The target is the nucleoside-triphosphatase from Dielma fastidiosa.

Target sequence: MSKHLFLTGEKKVGKSSAIKKFLSIAQQDFSGYQTQPVIINERIRGYALHSFEALDEEENDVIISVRAGVRRNICVEGIFDTIGVKIIQAAVAADAELVIIDELGKLEDNAPDFQAAIKQLLDSNHRVLGVLQKKESKMSALLNERDDCEIIEISEADRDMAVDKISQWYRG

Starting nanobody, numbered sequentially like the target: EVQLVESGGGQVETGGSLRLSCQASGSTFSTFNFAWFRQRPGKEREFVATILRRGGLPTYGSSVKGRFTISRDNAKSTVYLQMNSLKPEDTAVYYCYAVNILQVSWGQGTQVTVSS

Predicted starting complex, target first:
Amino acid sequence: MSKHLFLTGEKKVGKSSAIKKFLSIAQQDFSGYQTQPVIINERIRGYALHSFEALDEEENDVIISVRAGVRRNICVEGIFDTIGVKIIQAAVAADAELVIIDELGKLEDNAPDFQAAIKQLLDSNHRVLGVLQKKESKMSALLNERDDCEIIEISEADRDMAVDKISQWYRG
Amino acid sequence: EVQLVESGGGQVETGGSLRLSCQASGSTFSTFNFAWFRQRPGKEREFVATILRRGGLPTYGSSVKGRFTISRDNAKSTVYLQMNSLKPEDTAVYYCYAVNILQVSWGQGTQVTVSS
């Protein structure tokens, strides 16, 4: 069994929901981060980086992309190479075996220190459960080059099976 | 609702400097993170710089890093963008952006023109 597992697939197929459901069932300690929508007046205004480990108050939930038109997001550069690195360092130092990385994709192409931090995490004793955007990126190339990372594609048809696959991966 | 008014734009020669200001009103300034974005002629709006509500963690777009400095003065409810070593490709409309848990706002923009 692979050390690390990443879910990939089209948007809105339930990758993050499957991880969330697995975590609610497993009662497992975990660290890492989740990308979350910023919703103001019932509209998505961008996305923020939420760390499961404690950081300085102003450094959690910082916006990493800003909605600037229909389906157009602008990357807020430098957040992954600063706060993102701190999140990964905190996960490496944490007692929890499981680290959640939700998600990796194109935004990190301009974040070399974050990419290096992810490599260090993958080389550590922790097991990573993550989401990888389907679009090709430097992070997808990094993961595909490793022999200890399994990447599984999730479709709408097999969304319920995803939780079972995660459970088998983690316990097996 | 927070209102943002940019000022300090204008025309400057290559190698020159300008300081943009963004005056905020109508809400508590200290609760907002701020950013500057710009739109160059014929291009999409792009990120320039951001600063957190307590002044932490300034970050910059790669094309401006080392030349531009974002800062904030909570006593004056103002965010600044110091632009040094200006180049013709810095010609753009510059927009102030504010966000907190309740609100998001854009300014109307200020024009910066860098001549050869």

Structures and outcomes alike were computed rather than measured, with each effect judged by comparing predicted interfaces.

The first variant, Y97E/L102R in CDR3, sharply lowered predicted affinity and left no credible bound structure. Y97 had rested against target V66, while L102 only grazed target I40. Both mutations put charges beside hydrophobic side chains, a possible reason for the loss.

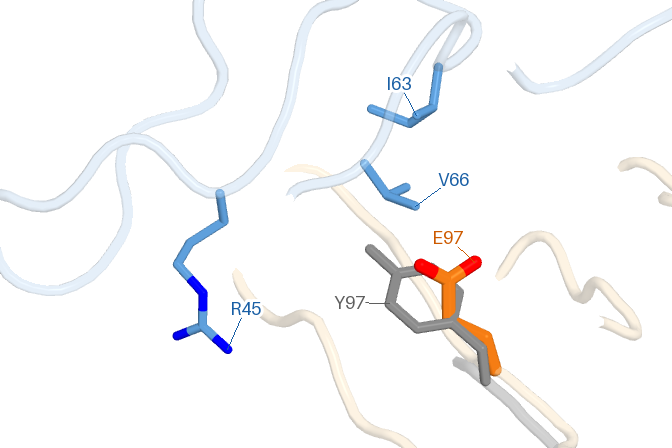
Y97E near target R45, I63 and V66, with the old side chain in gray, the new in orange and the target in blue. Throughout, dashed lines are the polar contacts of just the one model drawn; the text goes by what most predictions agree on, which may be fewer bonds.

With L52D/Y97F/V104A, predicted affinity also fell steeply, and the complex could not be modelled reliably. In CDR2, L52 had lain against target E58 and V62, where an aspartate might be repelled or poorly solvated. The CDR3 mutations trimmed side chains that had touched target V66 and R45, so the cause was ambiguous.

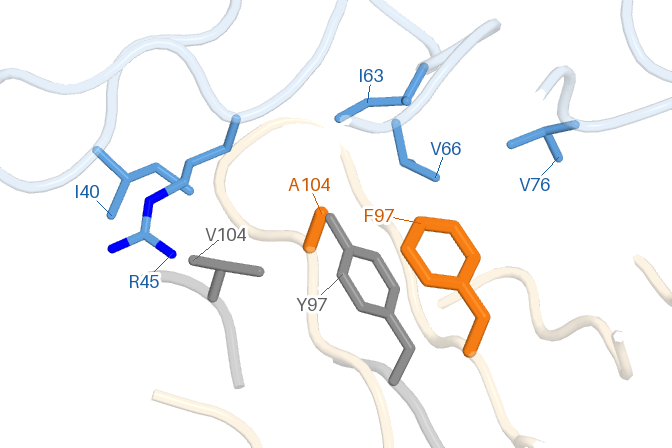
Y97F and V104A near target I40, R45, I63 and V66.

R54K/G56K/L57T, all in CDR2, brought a fall in predicted affinity. The lysines formed salt bridges with target E57 and D56, and the threonine hydrogen-bonded to target E59. However, binder T50 left target V76, and binder T59 lost its bond to the target's E77 backbone, which may have outweighed those gains.

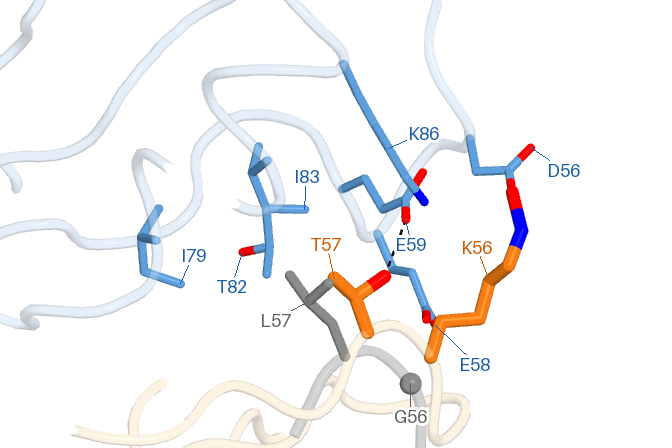
L57T and G56K near target D56, E58, E59, T82 and I83.

Predicted affinity rose with I101L/L102S/V104E in CDR3, and this variant became the incumbent. V104 had simply leaned on target R45, whereas the glutamate formed a salt bridge with it and also lay against target I40. Positions 101 and 102 stayed peripheral. CDR2 shifted too, with R53 gaining hydrogen bonds to the target backbone at E57 and N60, so no single mutation could take the credit.

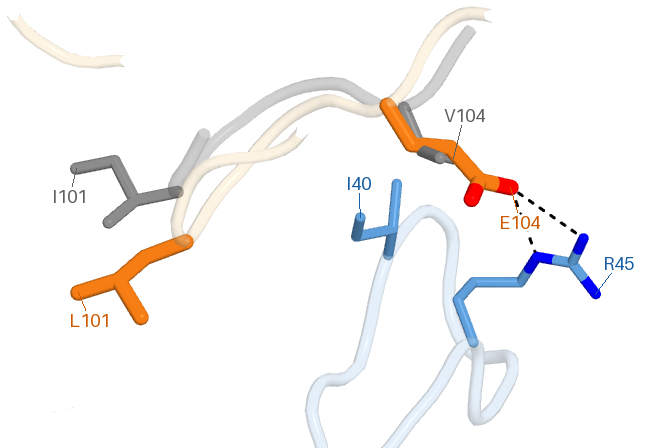
V104E and I101L beside target I40 and R45.

Y97F/N100K/L101V left predicted affinity about level, and the incumbent stayed. Phenylalanine still covered target V66, suggesting that the tyrosine hydroxyl was dispensable. Positions 100 and 101 gave up their faint contacts around target I40 at no evident cost.

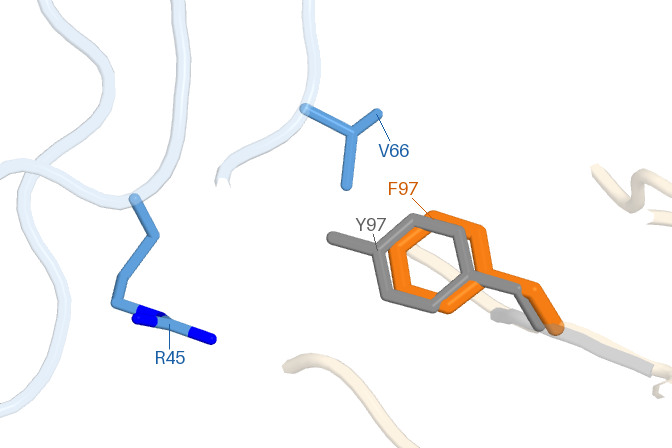
Y97F beside target R45 and V66.

For L52F/E104S, predicted affinity dropped. The larger ring at 52 reached target I79, but the short serine lost the salt bridge to target R45 and most of the contact with target I40. Either that gap or the accompanying shift in CDR2 could have been responsible.

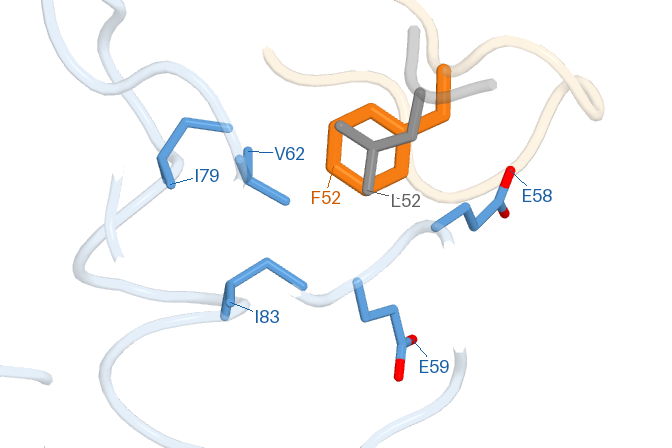
L52F among target E58, E59, V62, I79 and I83.

N33R/T50K caused a large fall in predicted affinity, with no dependable docking. N33 in CDR1 had skimmed target I63, and T50 in CDR2 had sat against target V76. Long, charged side chains were probably hard to accommodate on this hydrophobic surface.

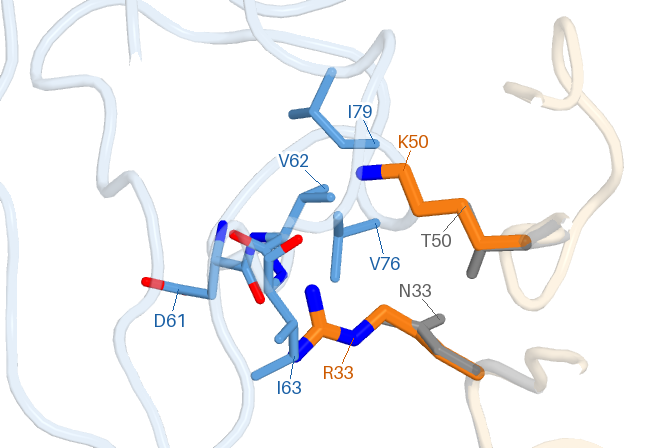
N33R and T50K, overlaid on the incumbent's pose, near target V62, I63 and V76.

G56P/L57P/S102R cut predicted affinity heavily. P56 reached target T82 and I83, but position 57 let go of the target and R53 lost its backbone bonds, while R102 remained marginal. Consecutive prolines restrict a backbone severely and may have distorted CDR2.

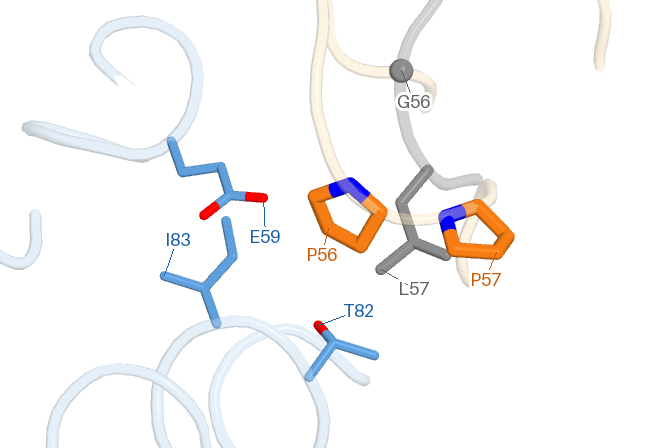
G56P and L57P near target E59, T82 and I83, with the old binder overlaid on the new pose.

Under Y97I/Q103Y/E104Y, predicted affinity was again far lower. Isoleucine still met target V66, and position 103 still only brushed target I40. Y104 bonded to the target's R67 backbone but gave up I40 and the salt bridge with target R45. Losing those contacts, or the ring at 97, may have mattered.

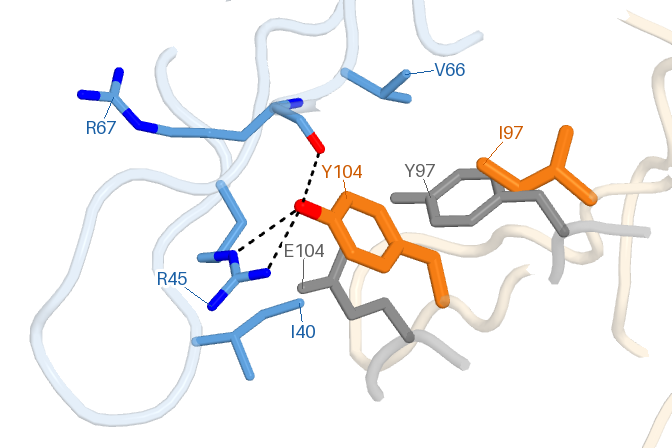
E104Y and Y97I near target I40, R45, V66 and R67.

L52N/T59S in CDR2 sent predicted affinity down sharply. Asparagine found the target's E58 backbone but abandoned the leucine's hydrophobic partners, target V62 and I83. Serine kept its hydroxyl yet lost the threonine's bond to the target's E77 backbone. Both smaller or more polar replacements apparently fitted less snugly.

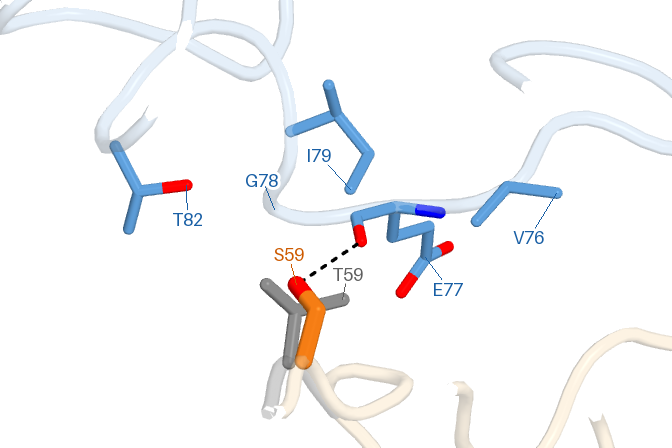
T59S near target V76, E77, G78 and I79.

Next came R53K/Y97R/E104Q, for which predicted affinity plunged and no trustworthy complex emerged. The variant replaced the arginine bonded to target E57 and N60, put a charge by target V66, and neutralized the partner of target R45. Any of these could have contributed.

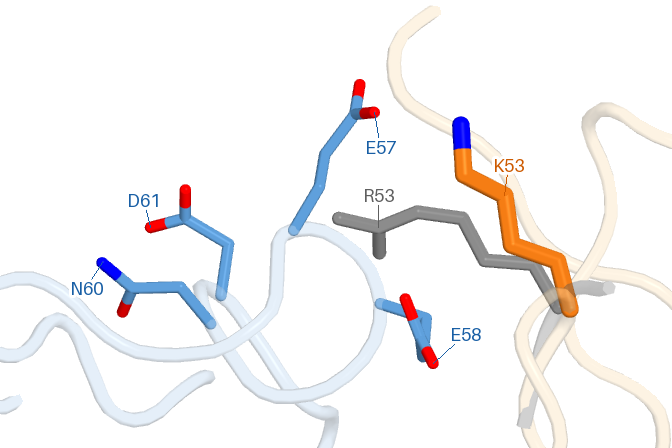
R53K, overlaid on the incumbent's pose, near target E57, E58 and N60.

R53K/L101G made little difference to predicted affinity and was not kept. Lysine exchanged the arginine's backbone bonds for a salt bridge with target E57, while glycine dropped only weak contacts. This suggested that the preceding variant had suffered mainly at 97 or 104.

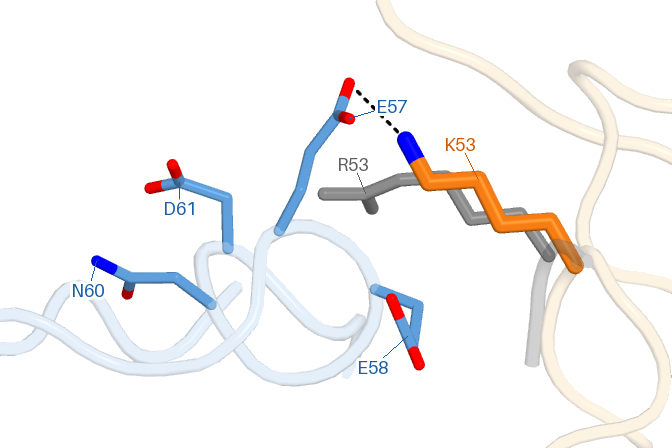
R53K beside target E57, E58, N60 and D61.

Predicted affinity also held steady with T50V/N100D, leaving the incumbent in place. Valine, shaped much like threonine, still met target V76, so the hydroxyl seemed unnecessary. Position 100 stayed on the fringe near target V38.

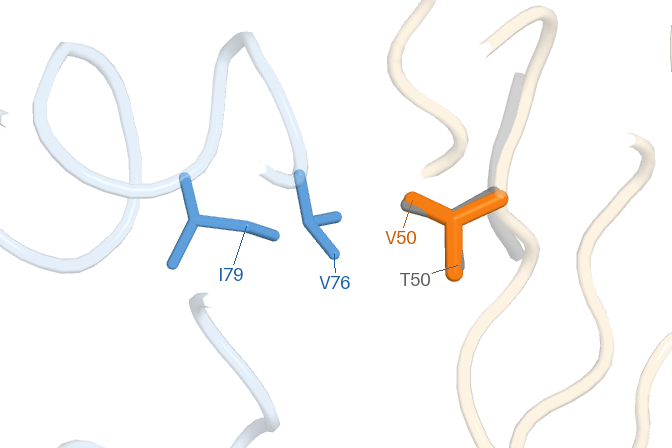
T50V beside target V76 and I79.

Y97F/S102M/Q103L produced a steep decline in predicted affinity. Phenylalanine stayed on target V66, and positions 102 and 103 still scarcely reached target I40. Since Y97F had been tolerated before, the other two mutations were the likelier cause, though their contacts did not explain it.

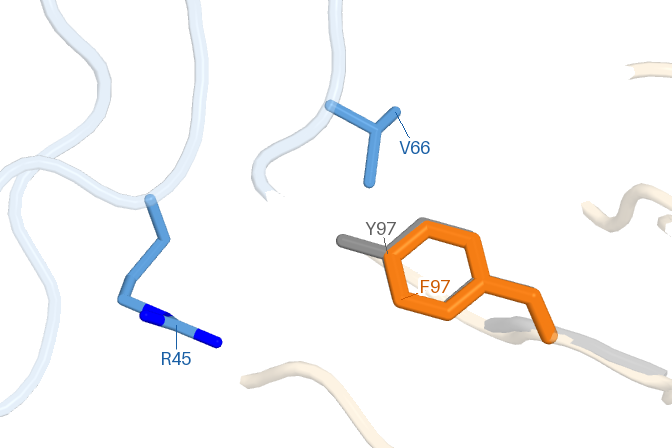
Y97F near target R45 and V66.

With R54Y/L57N in CDR2, predicted affinity fell. Tyrosine touched target E57 but could not reproduce the arginine's salt bridge, and position 57 moved from target T82 to I83. Removing a positive charge from this acidic patch, or a hydrophobic side chain next to it, plausibly hurt.

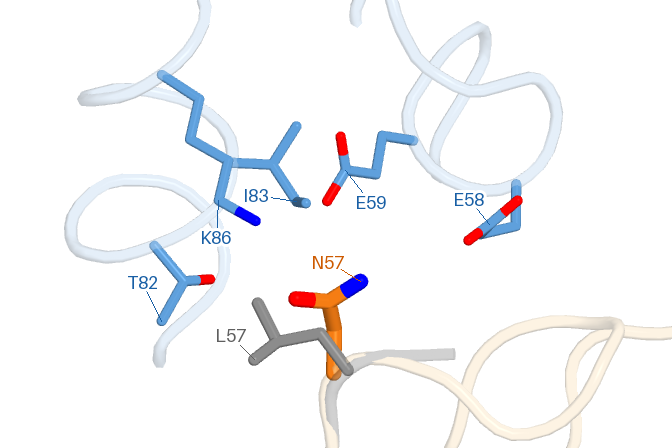
L57N near target E58, E59, T82 and I83.

T50V/R54K/E104V left predicted affinity essentially unchanged, and the incumbent remained. Lysine preserved the salt bridge to target E57, while V50 only grazed target V76. V104 still lay against target I40 and R45, so a salt bridge there was not essential in this combination.

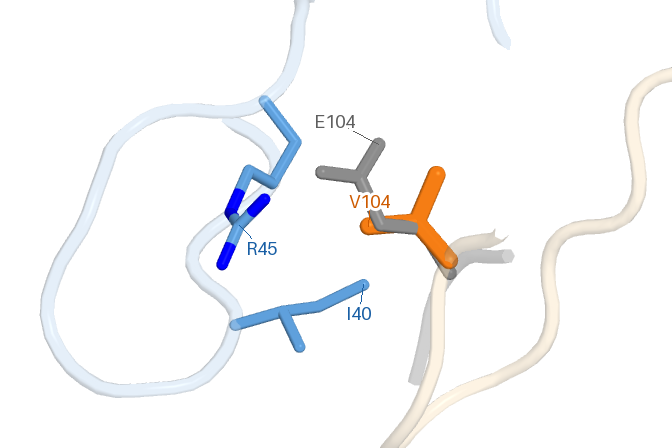
E104V beside target I40 and R45.

N33Q/V99I raised predicted affinity and became the incumbent. In CDR1, the longer glutamine turned a glancing contact with target I63 into close packing and a hydrogen bond to its backbone. In CDR3, isoleucine kept target I63 and added I40. One extra carbon apiece seemingly improved the fit, although neither mutation was tested alone.

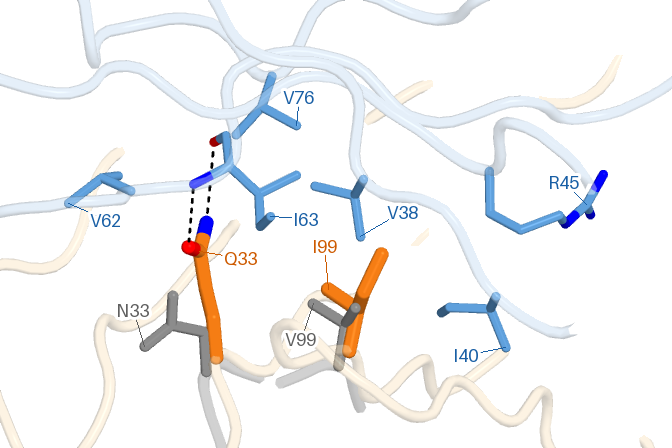
V99I and N33Q near target V38, I40, V62 and I63.

L52Y/T59W/N100M lowered predicted affinity greatly. Tyrosine kept target V62 but lost I83. Tryptophan spread over target G78, I79 and T82 but forfeited the bond to the E77 backbone, and M100 stayed peripheral. The two bulky rings may have crowded CDR2 out of position.

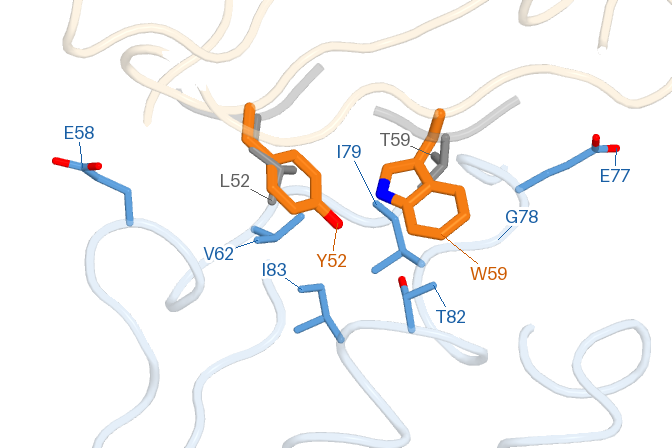
L52Y and T59W near target V62, E77, G78, I79 and I83.

The best design overall carried N33Q/V99I/I101L/L102S/V104E. Its predicted affinity was far above that of the start, and its interface was modelled with confidence.

Final sequence: EVQLVESGGGQVETGGSLRLSCQASGSTFSTFQFAWFRQRPGKEREFVATILRRGGLPTYGSSVKGRFTISRDNAKSTVYLQMNSLKPEDTAVYYCYAINLSQESWGQGTQVTVSS

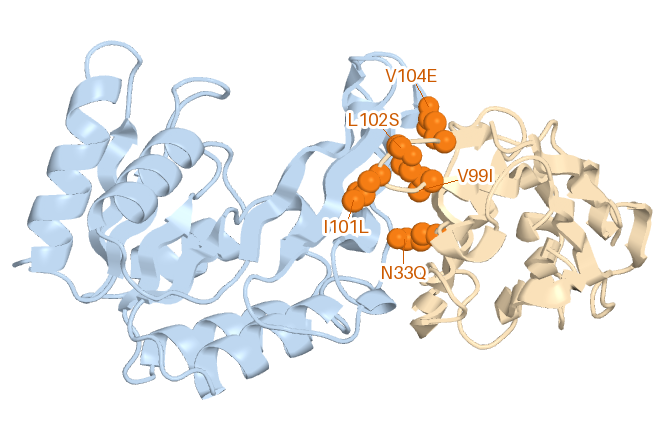
The final complex, with the target in pale blue, the binder in pale orange and the mutated side chains as orange spheres.

So what does this target want from a binder? The predictions favor close coverage of its hydrophobic strands: an aromatic ring at binder 97 over target V66, isoleucine at 99 across target I40 and I63, and glutamine at 33 reaching the target's I63 backbone. At 104 they favor a side chain lying against target I40 and R45, with glutamate adding a salt bridge and valine sufficing in one combination.

In CDR2, they favor positive charges at 53 and 54 facing target E57 and E58, threonine or valine at 50, leucines at 52 and 57 near target V62, T82 and I83, and threonine at 59 for the target's E77 backbone. Framework residues F37, E44, R45, F47 and S62 supplied further contacts with target V66, R72, I74, V76 and E77, but were never mutated.

Positions 100 and 101 appeared permissive. Although the mutations came in groups, the predictions argue against charges at 33, 50, 52 or 97, prolines at 56 and 57, bulky rings at 52 or 59, and large replacements at 102 and 103.